Scientist: The target is a DUF600 domain-containing protein from Bacillaceae: MFSIEQIKYIYCSYEEGLISNDFFYNINGKIVERHKLNDALINVENKDDFSYDTSVVRQKAIVKIINEDIKEMIKLCKEYNREMPTEIKLVYDVKTNKLTTDYKYELVHTIDSDETASSVARRWFEQVKREHI

The starting binder is a nanobody, with both chains numbered sequentially: QVQLQESGGGLVQPGGSLRLSCAASGSTFFIIGMGWYRQVPGKERELVATIANNGRTNFADSARGRFTISRGNAKNTVYLQMNNLKPEDTAVYYCWSNRVLFLLRETWGQGTQVTVSS

The predicted pose of the binder on its target:
Amino acid sequence: MFSIEQIKYIYCSYEEGLISNDFFYNINGKIVERHKLNDALINVENKDDFSYDTSVVRQKAIVKIINEDIKEMIKLCKEYNREMPTEIKLVYDVKTNKLTTDYKYELVHTIDSDETASSVARRWFEQVKREHI
Amino acid sequence: QVQLQESGGGLVQPGGSLRLSCAASGSTFFIIGMGWYRQVPGKERELVATIANNGRTNFADSARGRFTISRGNAKNTVYLQMNNLKPEDTAVYYCWSNRVLFLLRETWGQGTQVTVSS
Repeated sequence: MFSIEQIKYIYCSYEEGLISNDFFYNINGKIVERHKLNDALINVENKDDFSYDTSVVRQKAIVKIINEDIKEMIKLCKEYNREMPTEIKLVYDVKTNKLTTDYKYELVHTIDSDETASSVARRWFEQVKREHI
Repeated sequence: QVQLQESGGGLVQPGGSLRLSCAASGSTFFIIGMGWYRQVPGKERELVATIANNGRTNFADSARGRFTISRGNAKNTVYLQMNNLKPEDTAVYYCWSNRVLFLLRETWGQGTQVTVSS
């Protein structure tokens, strides 16, 4: 019986008023970029011709959902006089239905002129990939 | 936005069976659970059954043993099989889903009437 295990990794940066997000996946133990989900299926027997929708339209829709939640969180933090995190890392494991989050409130990429939100997100992707050799 | 569309309600005799279906569409990527609640007029909406992405189920005591809940192969459809129905099961049944990202958000269907009567 075909079964696909999925973990979703979502990176959010909010430094100096600028929102950025990125996301990537673990599909059956393979860490893949958001446009390369089907690469994790290449050697999977009995997938019943299944493939992921990796279209730009689909990916833009996901980014929009992430940004709408970030914007609402910013609004709530202001409303309740709470500090908004500058960095959020969210990991959702579909198999266990477990969600974990990690927050930072200090500047992450802004303090280093060689860094951007994208480069920090990329470093996290590479770190996770190394941990899943 | 997630949209939930229910079907399968109707009139049935005591001891009978019904199968409710609910299809989720729209922004379903972050859904982590789906299920059913019901409401009798003048009372609060109450849990019937839920099913998580990992297949874990939860049932109200009144439903345990008589009802089963399952997801379709695409995981965006949920089914409630209701057996040995009793007049007290008469209610509007609402499909429910939640999704968790940075915020918890719930979505409700429009409801489908189930009537158990002679």

Colleague: All structures and binding outcomes here are computed predictions, not measurements.

Scientist: The first step pairs I32→V in the binder's CDR1 with L104→Y in CDR3. How does it fare against the start?

Colleague: It is predicted to fare better, and becomes the baseline. V32 rests against target Y92 as isoleucine does, and neither residue at 104 keeps steady contact with the target. The contacts don't explain the gain, and this step alone can't separate the mutations.

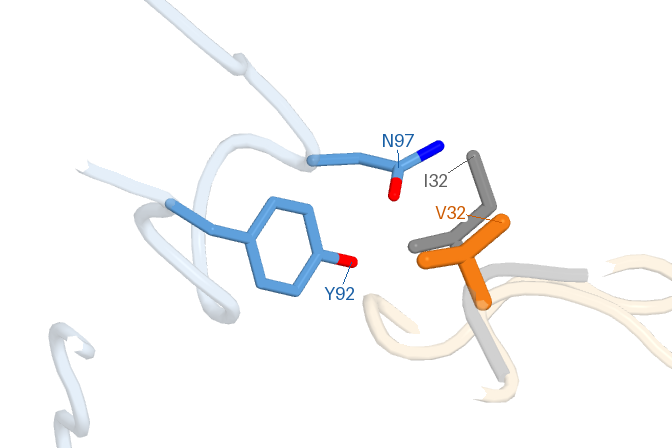
I32→V near target Y92 and N97, with the old side chain gray, the new one orange and target residues blue. Dashes in these pictures mark polar contacts in a single prediction; the text follows the consensus of the predictions, so the two can differ.

Scientist: How would you classify N53→W in CDR2 with V100→E in CDR3: affinity-enhancing, affinity-reducing or neutral?

Colleague: Strongly affinity-reducing, by prediction. In the baseline, N53 hydrogen-bonds to target Y92 and touches V94, while V100 meets target L99. The variant has no reliable placement. Bulk at 53 or charge beside a leucine could be responsible.

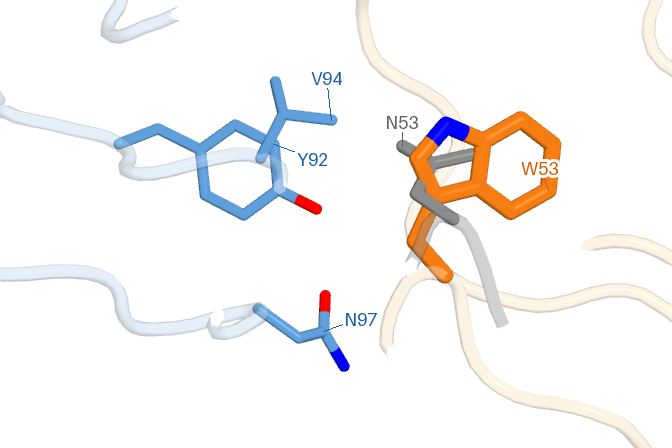
N53→W with target Y92, V94 and N97.

Scientist: What does the reversal V32→I do to binding strength?

Colleague: Predicted strength is essentially unaffected, so V32 stays. Either side chain lies against target Y92. That suggests the earlier gain comes from Y104, despite its lack of a steady contact.

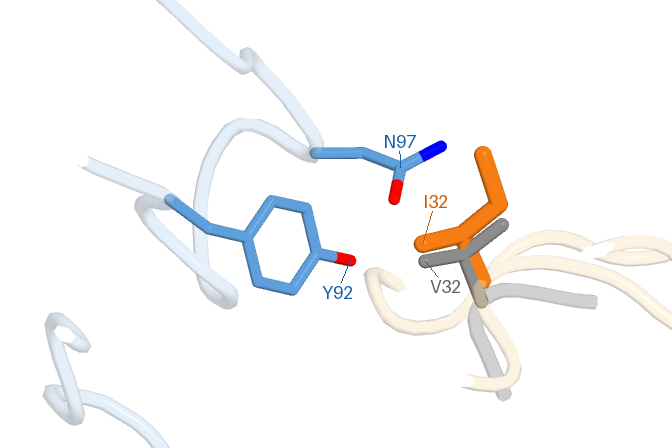
V32→I beside target Y92 and N97.

Scientist: Consider F102→Y in CDR3. Does it raise, lower or preserve binding?

Colleague: It lowers predicted binding sharply. F102 nestles among target C12, D69, I70, I88 and L90, its backbone hydrogen-bonded to D69. With tyrosine, no dependable binding arrangement emerges. The added hydroxyl may be hard to accommodate in such nonpolar surroundings.

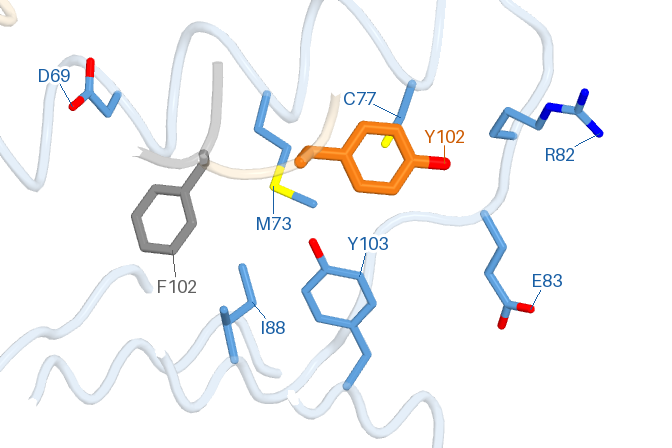
F102→Y with target residues including D69, M73 and I88.

Scientist: Does L103→P, next along the loop, leave binding unchanged?

Colleague: No, modelled binding drops a long way. L103 lies against the target's helical D69, E72 and L76 and makes a backbone hydrogen bond to D69. The proline variant can't be placed confidently. Proline lacks leucine's reach and a backbone NH, and restricts the loop's shape, any of which might matter.

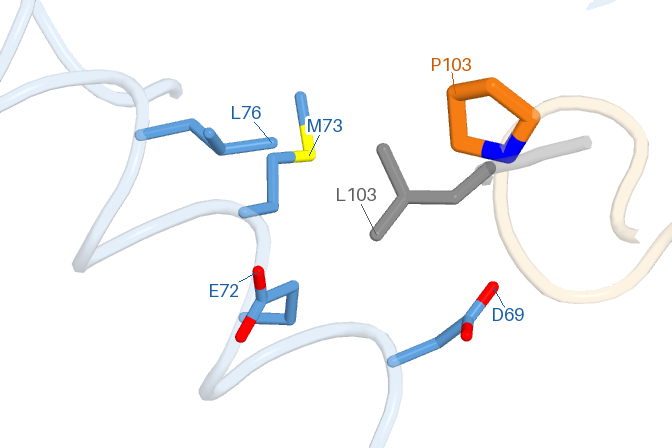
L103→P laid onto the baseline's pose, with target D69, E72, M73 and L76.

Scientist: How does R105→N in CDR3 compare with the baseline?

Colleague: It is expected to fare worse. R105 forms a salt bridge with target D69, whereas asparagine finds no lasting partner. Binder L101 also loses contact with target I65. Arginine's length and positive charge probably suit it to reaching that aspartate.

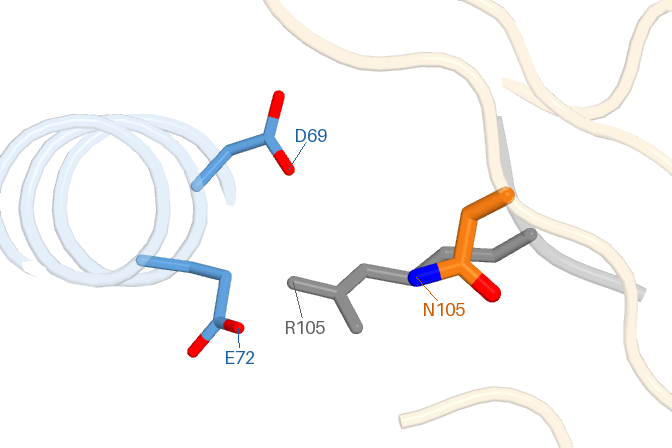
R105→N near target D69 and E72.

Scientist: Is L103→G affinity-enhancing, affinity-reducing or neutral?

Colleague: It is predicted to be severely affinity-reducing. Leucine's contacts with target D69, E72 and L76 give way to an uncertain pose. Glycine keeps the NH that proline lacks, so that group alone seems insufficient. Both results suggest a need for leucine's packing or the loop shape it supports.

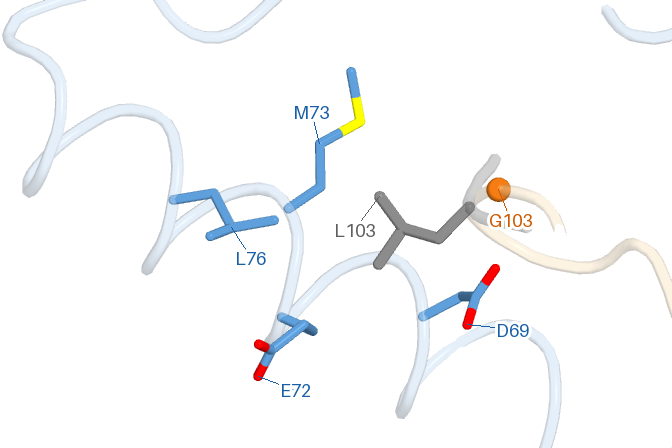
L103→G superimposed on the baseline's pose, beside target D69, E72, M73 and L76.

Scientist: What is the impact of L101→R in CDR3?

Colleague: Computed binding strength decreases greatly. L101 sits against target I65, I66 and D69, and the arginine variant has no trustworthy pose. Although D69 offers an opposite charge, the two isoleucines probably make this a poor place for a long, charged side chain.

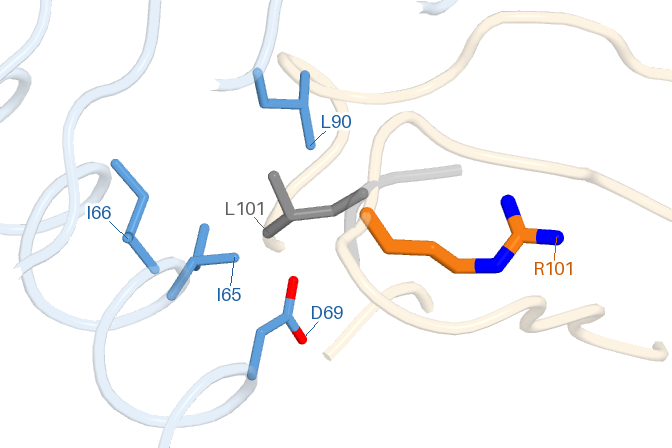
L101→R among target I65, I66, D69 and L90.

Scientist: Does F29→D in CDR1 raise, lower or preserve binding?

Colleague: It raises predicted binding, and joins the baseline. F29 touches target K8, Y25 and I62. Aspartate gives up the packing against K8 and Y25, but keeps the I62 contact and the backbone hydrogen bond to K8. It also adds a salt bridge with target R58, which plausibly outweighs losing the ring.

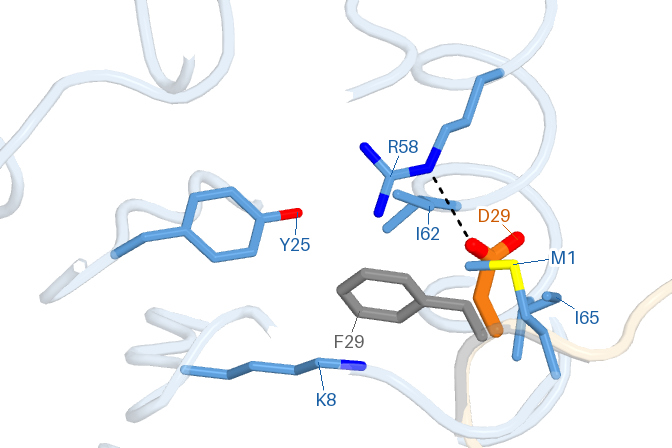
F29→D with target residues including K8, Y25, R58 and I62.

Scientist: Is binding unchanged by F102→I?

Colleague: No, modelled binding goes up, and I102 is carried forward. It keeps the backbone hydrogen bond to target D69 and the packing against D69, I70 and I88, while trading C12, I66 and L90 for M73. Binder N54 also loses touch with target N97. Given the tyrosine result, this site seems to favor a wholly nonpolar side chain, with isoleucine's branched shape perhaps fitting better than a ring.

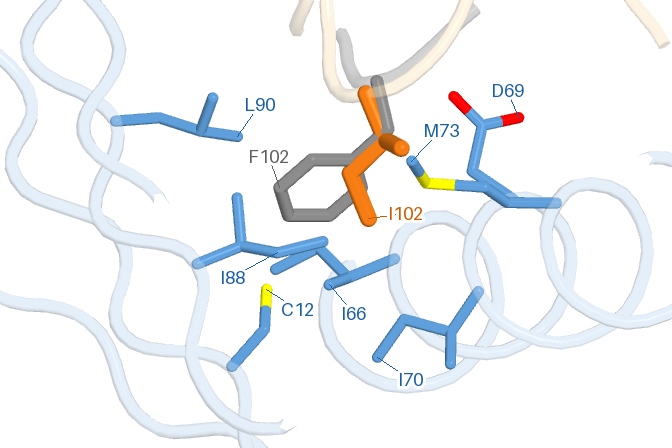
F102→I amid target C12, I66, D69, I70, M73, I88 and L90.

Scientist: How does A52→G in CDR2 fare?

Colleague: About equally in the predictions, so A52 stays. Both residues only graze target N97. Nearby, binder N54 gains contact with target T96 and N97 but loses its hydrogen bond to the K95 backbone, changes that may offset each other.

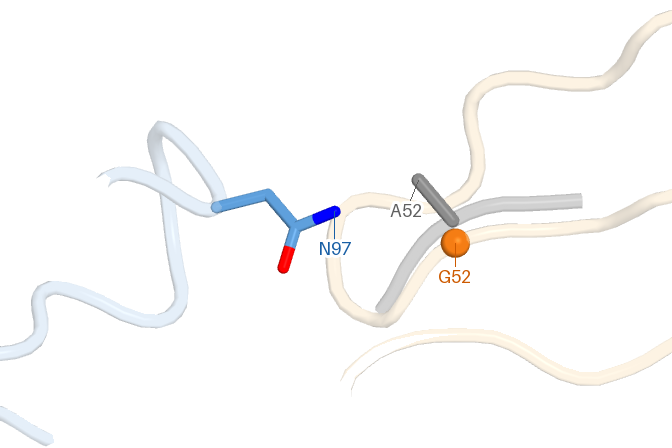
A52→G beside target N97.

Scientist: How would you classify the effect of N54→K, in the same loop, on affinity?

Colleague: As a large predicted reduction. N54 rests on target K95 and hydrogen-bonds to its backbone, while lysine merely brushes K95 and T96. Binder F30 also loses target I66, and binder I102 loses target I88. The missing hydrogen bond and a positive charge beside the target's lysine could both contribute.

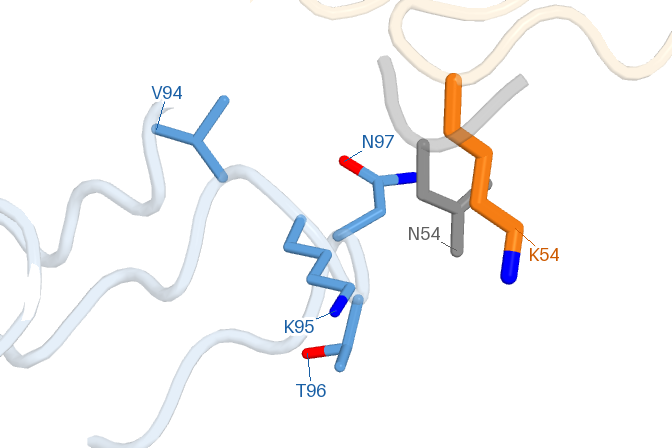
N54→K near target V94, K95, T96 and N97.

Scientist: What happens to binding strength with F30→L in CDR1 and I102→N in CDR3 together?

Colleague: It is predicted to fall steeply. F30 spans target K8, I10, I62, I65 and I66, but leucine reaches only I10. N102 just skims target E72, losing isoleucine's packing and backbone hydrogen bond. The backbone bonds from binder D29 to target K8 and binder L103 to target D69 go too, although binder A52 and V100 gain contact with target N97 and Y92, respectively. Both mutations shed nonpolar packing, so neither can take the blame alone.

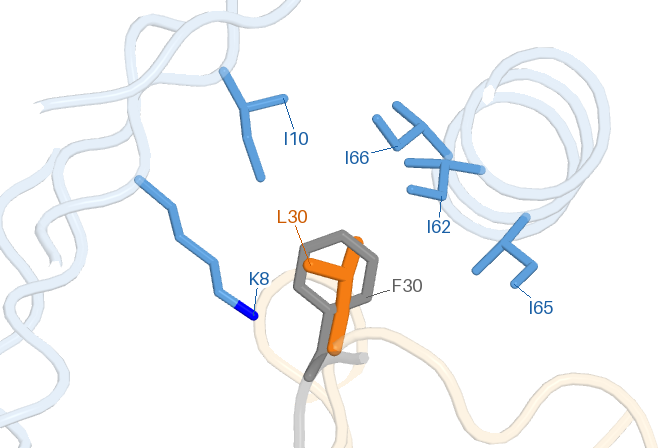
F30→L with target K8, I10, I62, I65 and I66.

Scientist: Take L101→N. Is binding raised, lowered or preserved?

Colleague: Lowered, according to the prediction. L101 contacts target I65, I66, D69 and L90 in this baseline. Asparagine keeps only D69, to which it hydrogen-bonds. Binder I102 picks up target L90 but loses its own backbone bond to D69. The new polar contact apparently can't repay those losses.

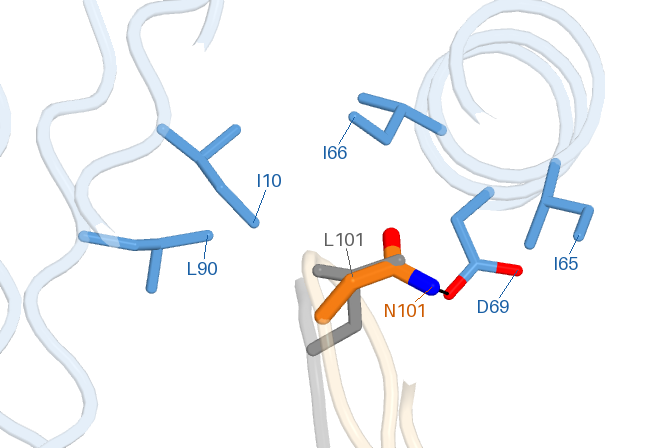
L101→N beside target I10, I65, I66, D69 and L90.

Scientist: Does L101→F combined with I102→V leave binding unchanged?

Colleague: No, computed binding goes far down. F101 keeps target I65 and I66 and gains I10, but loses D69 and L90. V102 keeps target D69 and M73, but loses I70, I88 and the backbone hydrogen bond. Both replacements are nonpolar, so shape probably matters, though their effects can't be separated.

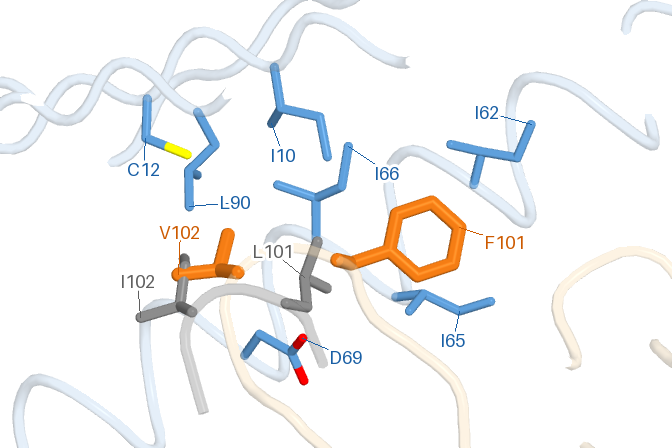
L101→F and I102→V with target residues including I10, I65, I66, D69 and L90.

Scientist: How does L101→Y fare against the baseline?

Colleague: It is predicted to fare worse. Tyrosine retains target I65 and I66, exchanging D69 and L90 for I10 and I62. Binder F30 meanwhile loses target I62, I65 and I66, suggesting that the two rings compete for one surface. New contacts from binder Q1, N53 and I102 to target I65, V94 and I66, respectively, don't appear to compensate.

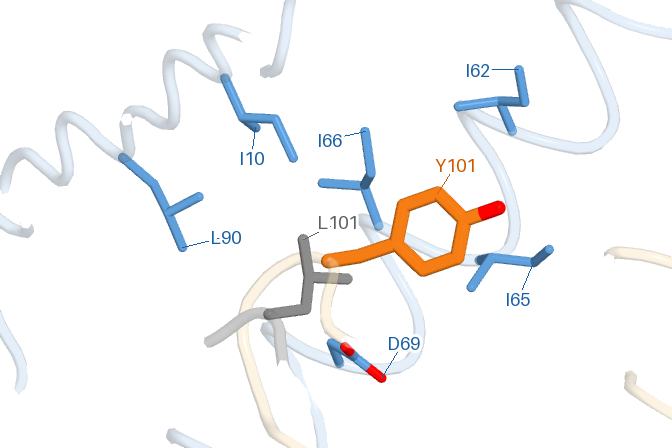
L101→Y among target I10, I62, I65, I66, D69 and L90.

Scientist: Which design comes out best overall?

Colleague: The one carrying F29→D, I32→V, F102→I and L104→Y. It is predicted to bind far better than the start, with moderate confidence in its modelled interface.

Its sequence is: QVQLQESGGGLVQPGGSLRLSCAASGSTDFIVGMGWYRQVPGKERELVATIANNGRTNFADSARGRFTISRGNAKNTVYLQMNNLKPEDTAVYYCWSNRVLILYRETWGQGTQVTVSS

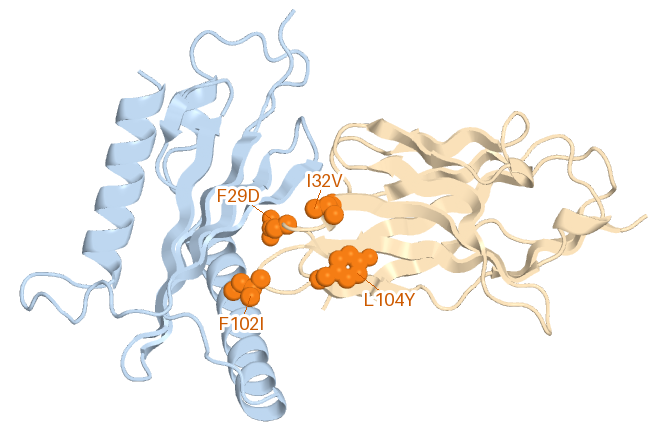
The final complex, with the target pale blue, the binder pale orange and side chains that differ from the start as orange spheres.

Scientist: What does this target want from a binder?

Colleague: The predictions favor well-fitted nonpolar side chains against its helical and strand residues. Binder F30 and L101 cover the patch around target I65 and I66, binder I102 meets target I70, M73 and I88, and binder V32 and V100 touch target Y92 and L99. Position 32 takes valine or isoleucine, while leucine beats every alternative tried at 101 and 103.

They also favor specific polar partners. Target D69 takes salt bridges from binder R99 and R105 and backbone hydrogen bonds from I102 and L103. An aspartate at binder 29 pairs with target R58, and asparagines at 53 and 54 hydrogen-bond to target Y92 and the K95 backbone. Binder Y104 seems worth keeping, though its role is unexplained.

On the binder, the predictions argue against arginine, asparagine or tyrosine at 101, tyrosine at 102, proline or glycine at 103, lysine at 54, and giving up the salt bridge at 105.